The starting design is a 118-residue nanobody set against an Agreia protein, the Activator of Hsp90 ATPase homologue 1/2-like C-terminal domain-containing protein.

Target: MADYSRPNTSAGWDVGVRQTVLGSRKAVWAFLVGEGLPLWLGKTTKLPLVKGAAYETDDDITGRVLSVQPGVDLRVSWRPGEWNHDSTLQLSLKEADGATTISFHQQKLTSRDERKMMLGRWKGVASDLEKALKRQAK

Starting nanobody: QVQLVESGGGLVQPGGSLRLSCAASGFTFSKAMMNWYRQVPGQGLEWVTSIDPSGDDFYADSVKGRFTVSRDNPKSTVSLQMNSLKPEDTGVYYCMANLRGEEDIDHWGQGTQVTVSS

A model of the two together, with the target as the first chain:
Amino acid sequence: MADYSRPNTSAGWDVGVRQTVLGSRKAVWAFLVGEGLPLWLGKTTKLPLVKGAAYETDDDITGRVLSVQPGVDLRVSWRPGEWNHDSTLQLSLKEADGATTISFHQQKLTSRDERKMMLGRWKGVASDLEKALKRQAK
Amino acid sequence: QVQLVESGGGLVQPGGSLRLSCAASGFTFSKAMMNWYRQVPGQGLEWVTSIDPSGDDFYADSVKGRFTVSRDNPKSTVSLQMNSLKPEDTGVYYCMANLRGEEDIDHWGQGTQVTVSS
């Protein structure tokens, strides 16, 4: 028997995207969990930064905060209303040389098609975040 | 055994100040992210501030500019200076520690009451 906790969970699909942006970890974190929320999480103006807290966006994304380390990473469950399953979305920050790299990693996707769709979405999010943080830095 | 013991809570009038302290033991303090959370009456638990091992500090918007977190690694102590206190700052303040590499295990103190009332 393969060492999977559950066949669907263990054999699930994942996707990762990274984007380097202008700004310190402090500035990028503040943006991502504040004004930047609509760009990546969903249409909302706030996210409670408390493990276990639930959230819901105006575009029908629901989830819970799974872990929080301010300036380092944030992990949430992330489920659009049309899905019949949760996914896990992790956002991580690493600062170097006056810039910050944002990493998005999503797990528990259920098909190759769903993975392809989410890859396109996170690439778009990464581009939008780079532009927004560039404007903020000037 | 991990212990976190908060102190410094009390009753204060709006506009006043308090300094909370959290004494830590039973883990490598200098490697932990240290956090303050508060339980506000009628609301859930709320993140207030964090300070990482290198001293970088992060604040909730509601306390930014009024609260300052600091750490003293040799004394294994984290402190929270609270200025310009408001009635909405009333709650039980908890010190929390975690090490990222330890399976998301959070260690919580017992809390200290802060009451801001005229």
């Amino acid at each position: 028997m393969a060492d999977y906790s559950r066949p669907n969970t263990s054999a699930g699909w994942d996707v990762g995207v990274r984007q380097t942006v202008l700004g310190s970890r402090k500035a990028v974190w503040a943006f991502l969990v504040g004004e930047g929320l609509p760009l990546w999480l969903g249409k909302t103006t706030k996210l409670p930064l408390v493990k276990g807290a639930a959230y819901e966006t105006d575009d029908d994304i629901t989830g819970r905060v799974l872990s929080v380390q301010p300036g380092v990473d944030l992990r949430v469950s992330w489920r659009p209303g049309e899905w019949n399953h949760d996914s896990t979305l992790q956002l991580s920050l690493k600062e170097a040389d006056g810039a910050t790299t944002i990493s998005f990693h999503q797990q528990k996707l259920t098909s190759r098609d769903e993975r392809k769709m989410m890859l396109g979405r996170w690439k778009g999010v990464a581009s939008d975040l780079e532009k927004a943080l560039k404007r903020q830095a000037k | 055994q991990v212990q976190l013991v908060e102190s410094g809570g009390g009753l204060v009038q709006p506009g006043g100040s308090l300094r909370l302290s959290c004494a830590a033991s039973g883990f490598t303090f200098s490697k932990a992210m240290m956090n303050w959370y508060r339980q506000v009456p009628g609301q859930g638990l709320e993140w207030v501030t964090s300070i990482d091992p290198s001293g970088d500090d992060f604040y909730a918007d509601s306390v930014k500019g009024r609260f300052t977190v600091s750490r003293d690694n040799p004394k294994s102590t984290v402190s929270l200076q609270m200025n310009s206190l408001k009635p909405e700052d009333t709650g039980v303040y908890y010190c929390m520690a975690n090490l990222r590499g330890e399976e998301d295990i959070d260690h919580w103190g017992q809390g200290t009451q802060v009451t801001v009332s005229s």

Every structure and every shift in binding here is computed rather than measured. Numbering runs sequentially along each chain, without an antibody scheme.

In the nanobody's CDR2 loop, Asp52, Asp56 and Asp57 form salt bridges with a target helix carrying Arg25 and Lys26, and Phe58 lies between that helix and target Pro70. Binder Met33 and Ser50 also touch this proline, while framework residues Tyr37, Leu45 and Trp47 cover target Leu49, Val50 and Pro70. From CDR3, Asn98 and Arg100 hydrogen-bond to target Gln69, Arg100 pairs with target Asp73, and Asp104 with target Arg75. Each mutant is compared with its parent, the best design so far.

Problem: What does leucine in place of Phe58 do to recognition of the target?

Solution: Predicted recognition looks essentially the same. Leucine keeps the ring's contacts with target Lys26, Trp29 and Pro70, losing only Gly71. Elsewhere, binder Asp57 gains a backbone hydrogen bond to target Lys26, and binder Glu103 meets target Gln69. A smaller hydrophobic group seems sufficient, but with no clear gain the parent stays.

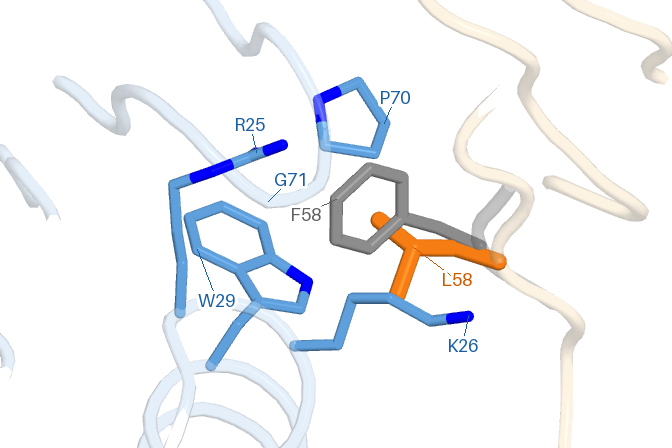
Leucine (orange) in place of Phe58 (gray), with target Arg25, Lys26, Trp29, Pro70 and Gly71 in blue. In every panel, a dashed line is a polar contact in that particular model; only those that persist from model to model count as bonds in the text.

Problem: In which direction does phenylalanine in place of Arg100 shift affinity?

Solution: Downward; predicted affinity drops sharply. Arginine lies against target Gln69, hydrogen-bonds to it and pairs with target Asp73. A phenyl ring can supply neither polar interaction, which may be why the mutant has no reliable placement. We keep arginine.

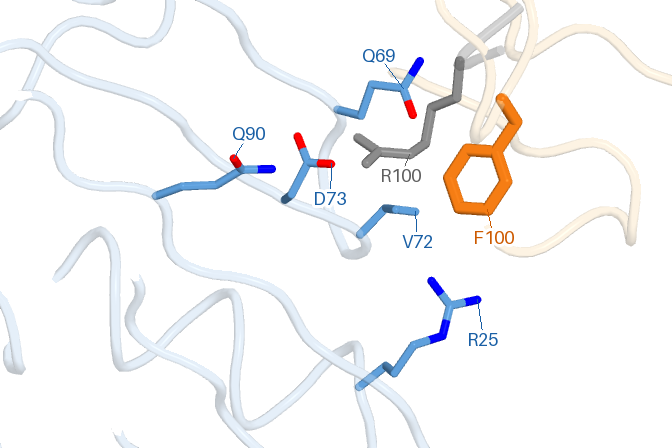
Phenylalanine in place of Arg100, laid onto the parent's pose near target Gln69, Val72 and Asp73.

Problem: Do threonine in place of Asp57 and leucine in place of Asn98 confer improved recognition?

Solution: No, predicted recognition worsens, and the pose becomes uncertain. Threonine lacks the charge that pairs with target Lys26, and leucine lacks the amide that bonds to target Gln69. Either loss could matter, and neither change is kept.

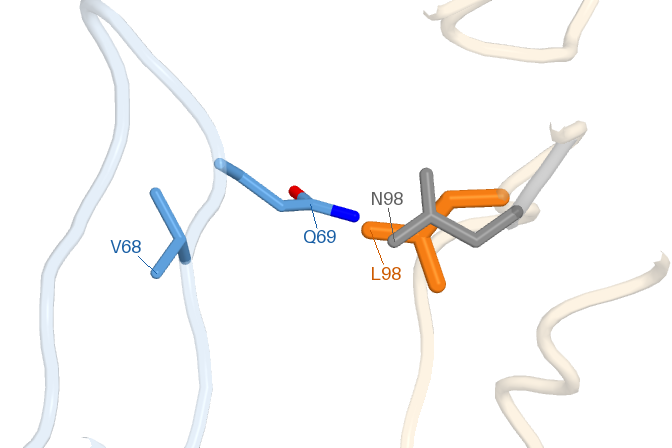
Leucine in place of Asn98, laid onto the parent's pose beside target Val68 and Gln69.

Problem: Can you work out the effect of phenylalanine in place of Leu99?

Solution: Recognition is predicted to improve. This CDR3 leucine has no consistent contact with the target, whereas phenylalanine makes a backbone hydrogen bond to target Gln69. The ring cannot form that bond itself, so it may help by settling the loop into a suitable shape. This mutant becomes the parent.

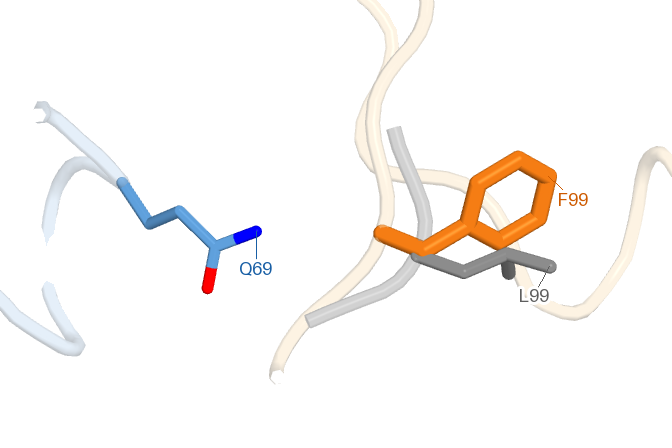
Phenylalanine in place of Leu99, with target Gln69.

Problem: Which way does affinity move with tyrosine in place of Asp52?

Solution: Computed affinity falls steeply. Aspartate forms a salt bridge with target Arg25; with tyrosine, no convincing pose emerges. Lost charge and added bulk are both plausible causes, and aspartate stays.

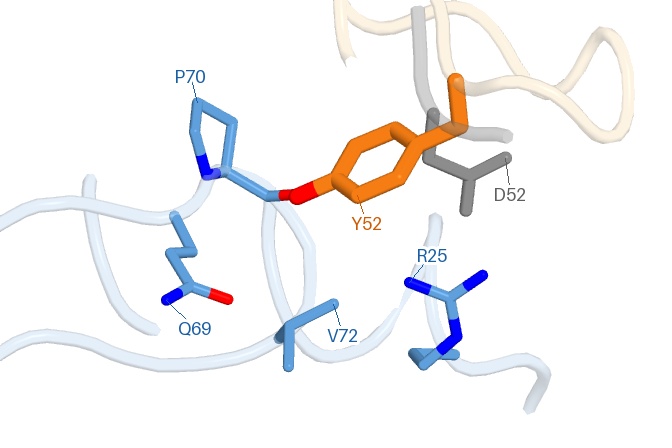
Tyrosine in place of Asp52, with target Arg25, Gln69, Pro70 and Val72.

Problem: Does arginine in place of Ser50 improve recognition?

Solution: No, modelled recognition worsens. Serine rests against target Pro70. Arginine instead hydrogen-bonds to target Gln69 and pairs with target Asp73, but the nanobody now sits differently. The long side chain probably does not fit the original arrangement, and attractive new bonds need not make a better interface. The parent stands.

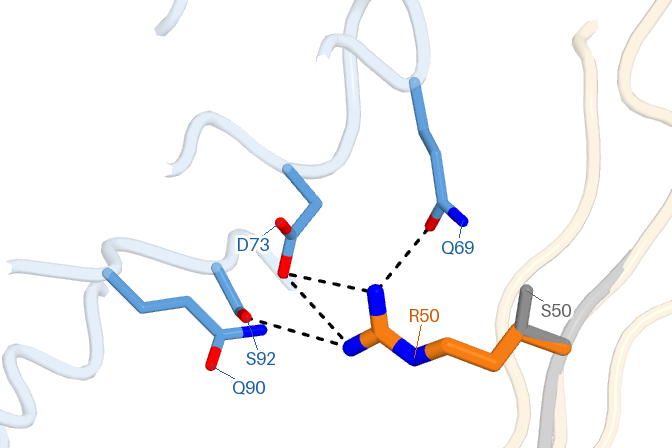
Arginine in place of Ser50, with the parent laid onto the new pose near target Gln69, Asp73, Gln90 and Ser92.

Problem: How does tyrosine in place of Met33 affect recognition?

Solution: Predicted recognition improves. In the parent, this CDR1 methionine touches only target Gln69, while tyrosine reaches target Val72 as well. Binder Phe58 also gains contact with target Arg25, and binder Asn98 recovers its hydrogen bond to Gln69. The broad, rigid ring seems to fill this surface better than a flexible chain. Tyr33 joins Phe99 in the parent.

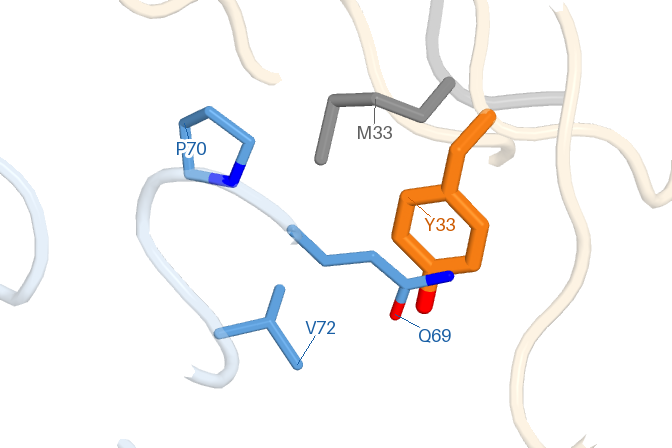
Tyrosine in place of Met33, with target Gln69, Pro70 and Val72.

Problem: Where does affinity go with asparagine in place of Asp57 and leucine in place of Asp104?

Solution: It is predicted to drop a long way. Binder Asp57 pairs with target Lys26, while Asp104 pairs with target Arg75 and makes a backbone hydrogen bond to target Lys51. The mutant cannot be placed reliably, perhaps because two separate charge anchors go at once. Both changes are discarded.

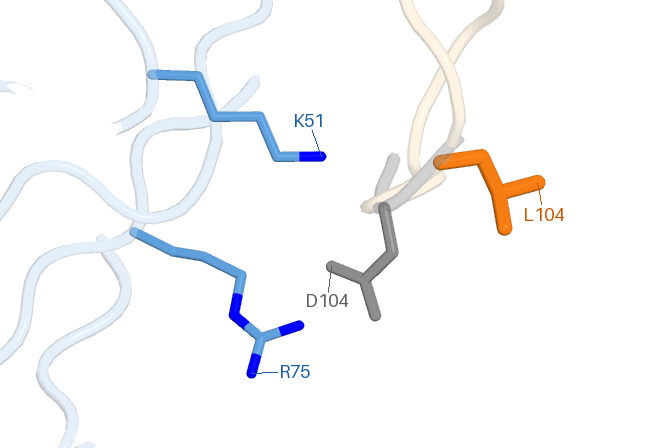
Leucine in place of Asp104, with target Lys51 and Arg75.

Problem: Does asparagine in place of Asp57, now with tyrosine in place of Asp104, confer better recognition?

Solution: No, predicted recognition is much worse, again without a settled pose. Tyrosine and asparagine can hydrogen-bond, but cannot replace the salt bridges to target Arg75 and Lys26. Since this mutant and the previous one share Asn57, we cannot assign the damage to position 104 alone. The parent stays.

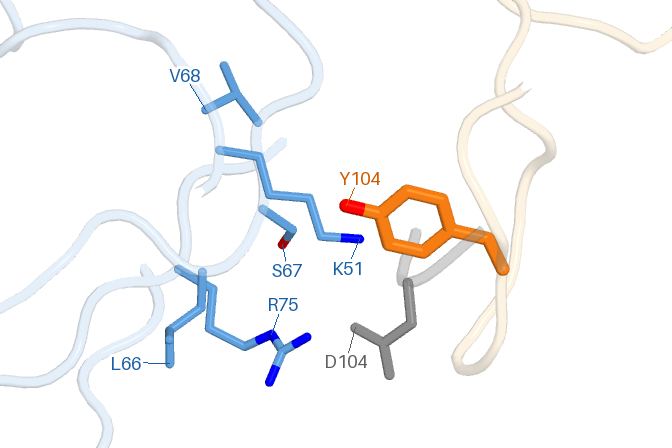
Tyrosine in place of Asp104, laid onto the parent's pose near target Lys51, Ser67 and Arg75.

Problem: What happens to recognition with arginine in place of Phe58?

Solution: Modelled recognition suffers badly. The parent's ring nestles among target Arg25, Lys26, Trp29, Pro70 and Gly71, whereas the mutant finds no dependable position. Leucine is tolerated here, so the likely trouble is a positive charge in a hydrophobic contact bordered by two basic residues. We set it aside.

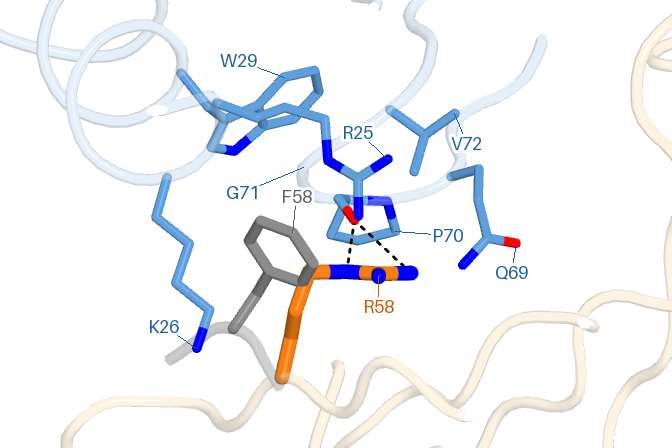
Arginine in place of Phe58, with target Arg25, Lys26, Trp29 and Pro70.

Problem: Can you predict the shift in affinity with glycine in place of Asp57 and serine in place of Arg100?

Solution: The computed shift is strongly downward, with no trustworthy pose. Binder Asp57 pairs with target Lys26, and Arg100 touches target Val72 and pairs with target Asp73. Small neutral residues presumably give up these interactions, though the cost of each change is unknown. Neither goes forward.

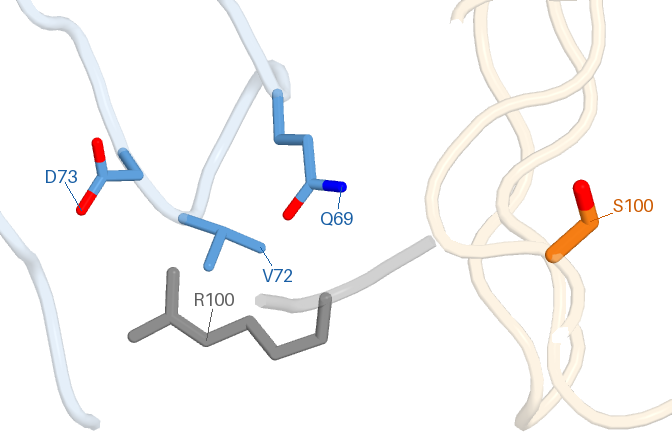
Serine in place of Arg100, laid onto the parent's pose near target Gln69, Val72 and Asp73.

Problem: Do glutamate in place of Asn35 and glycine in place of Asn98 improve recognition?

Solution: No, predicted recognition worsens greatly, and the placement is unresolved. Binder Asn35, in CDR1, only grazes target Pro70, while Asn98 bonds to target Gln69. Glutamate might bury an unpaired charge, and glycine might loosen CDR3, but this pair cannot separate those ideas. We keep the parent.

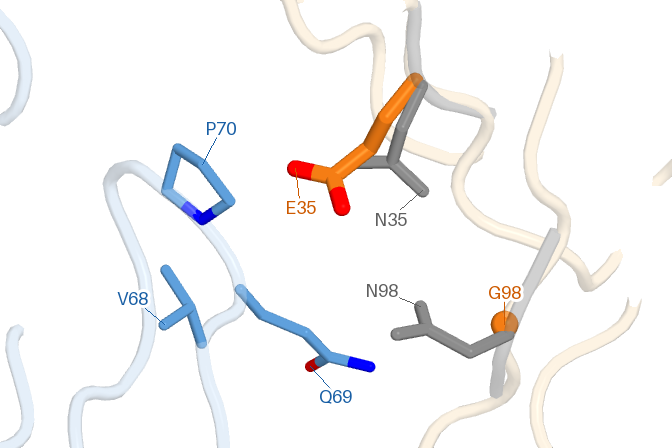
Glutamate in place of Asn35 and glycine in place of Asn98, laid onto the parent's pose near target Val68, Gln69 and Pro70.

Problem: What is the effect of lysine in place of Asp56 together with serine in place of Asp104?

Solution: Recognition is expected to suffer severely. Lysine puts a positive charge where aspartate pairs with target Arg25, and serine removes the charge facing target Arg75. Repulsion and lost attraction could both explain why no credible pose appears. Both aspartates remain.

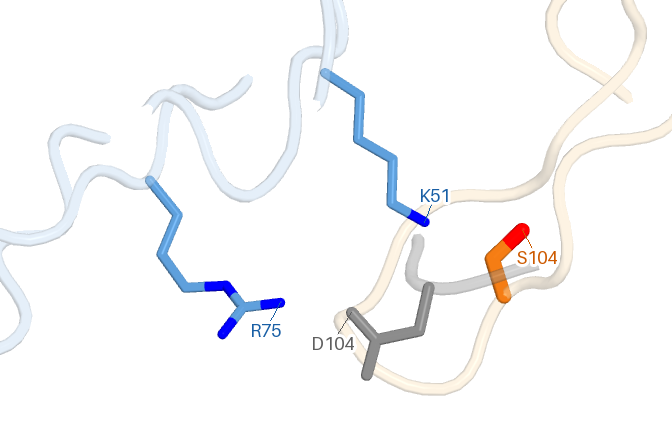
Serine in place of Asp104, laid onto the parent's pose near target Lys51 and Arg75.

Problem: In which direction does glutamate in place of Ser50 move affinity?

Solution: Far downward, in the prediction. Serine sits against target Pro70, and the mutant's contacts cannot be read with confidence. Long side chains of both charges have now fared worse here, suggesting a tight space suited to something small and neutral. Serine stays.

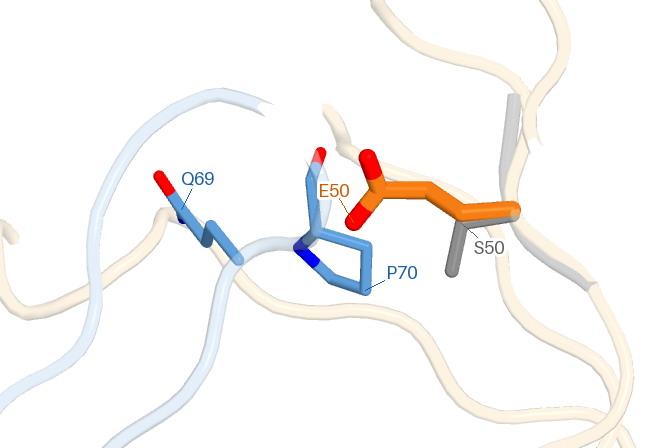
Glutamate in place of Ser50, laid onto the parent's pose beside target Gln69 and Pro70.

Problem: Do leucine in place of Phe58 and lysine in place of Asn98 confer improved recognition?

Solution: Yes, predicted recognition improves greatly. Leucine keeps contact with target Lys26 and Pro70 but gives up Arg25, Trp29 and Gly71. Lysine trades asparagine's hydrogen bond for packing along target Val68 and Gln69. Binder Asn35 now hydrogen-bonds to Gln69, and binder Asp57 adds a backbone hydrogen bond to Lys26, while binder Ser50 and Arg100 lose touch with target Pro70 and Val72 respectively.

Leucine alone makes little difference in the starting design, which points toward lysine, but the parent has changed since and the two may cooperate. The contacts do not fully explain so large a gain. Both changes enter the parent.

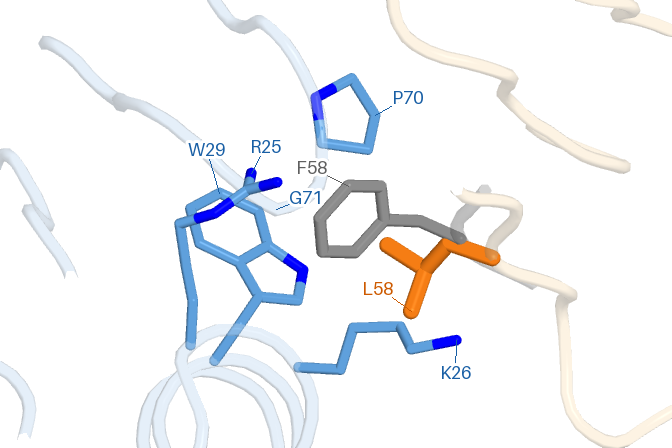
Leucine in place of Phe58, with target Arg25, Lys26, Trp29, Pro70 and Gly71.

Problem: How does recognition respond to tyrosine in place of Asp56?

Solution: Predicted recognition suffers heavily, leaving the pose in doubt. In this parent, Asp56 bridges both target Arg25 and Lys26, and a neutral ring probably cannot stand in for that double pairing. The change is dropped.

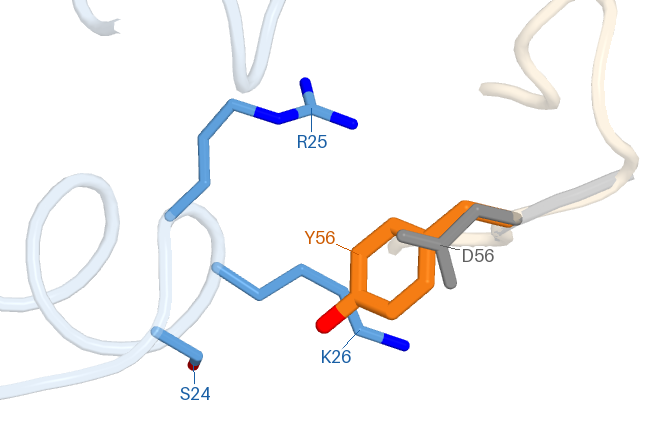
Tyrosine in place of Asp56, laid onto the parent's pose near target Ser24, Arg25 and Lys26.

The best design overall carries Tyr33, Leu58, Lys98 and Phe99. Its interface is modelled with confidence, and it is predicted to bind far better than the starting nanobody.

Final nanobody: QVQLVESGGGLVQPGGSLRLSCAASGFTFSKAYMNWYRQVPGQGLEWVTSIDPSGDDLYADSVKGRFTVSRDNPKSTVSLQMNSLKPEDTGVYYCMAKFRGEEDIDHWGQGTQVTVSS

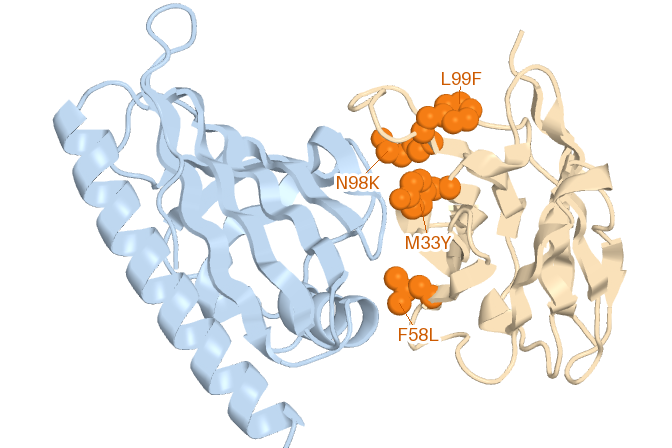
The final complex, with the target pale blue, the binder pale orange and side chains that differ from the start as orange spheres.

What, then, does this target want? The predictions favor acidic binder residues opposite its basic ones: Asp52, Asp56 and Asp57 at target Arg25 and Lys26, and Asp104 at target Arg75. Single changes support the first two, while the case for the others rests on paired changes. They also favor a hydrophobic side chain at binder position 58, and the untested framework residues Tyr37, Leu45 and Trp47 continue to cover target Leu49, Val50 and Pro70.

Around target Gln69, the favored binder has aromatic residues at 33 and 99, a hydrogen-bonding Asn35, and Lys98, introduced together with Leu58. Binder Arg100 seems worth keeping, although it is not among the final design's main contacts. The predictions argue against removing the binder's acidic anchors, placing positive charge beside target Arg25 and Lys26, or putting a long charged side chain at binder position 50.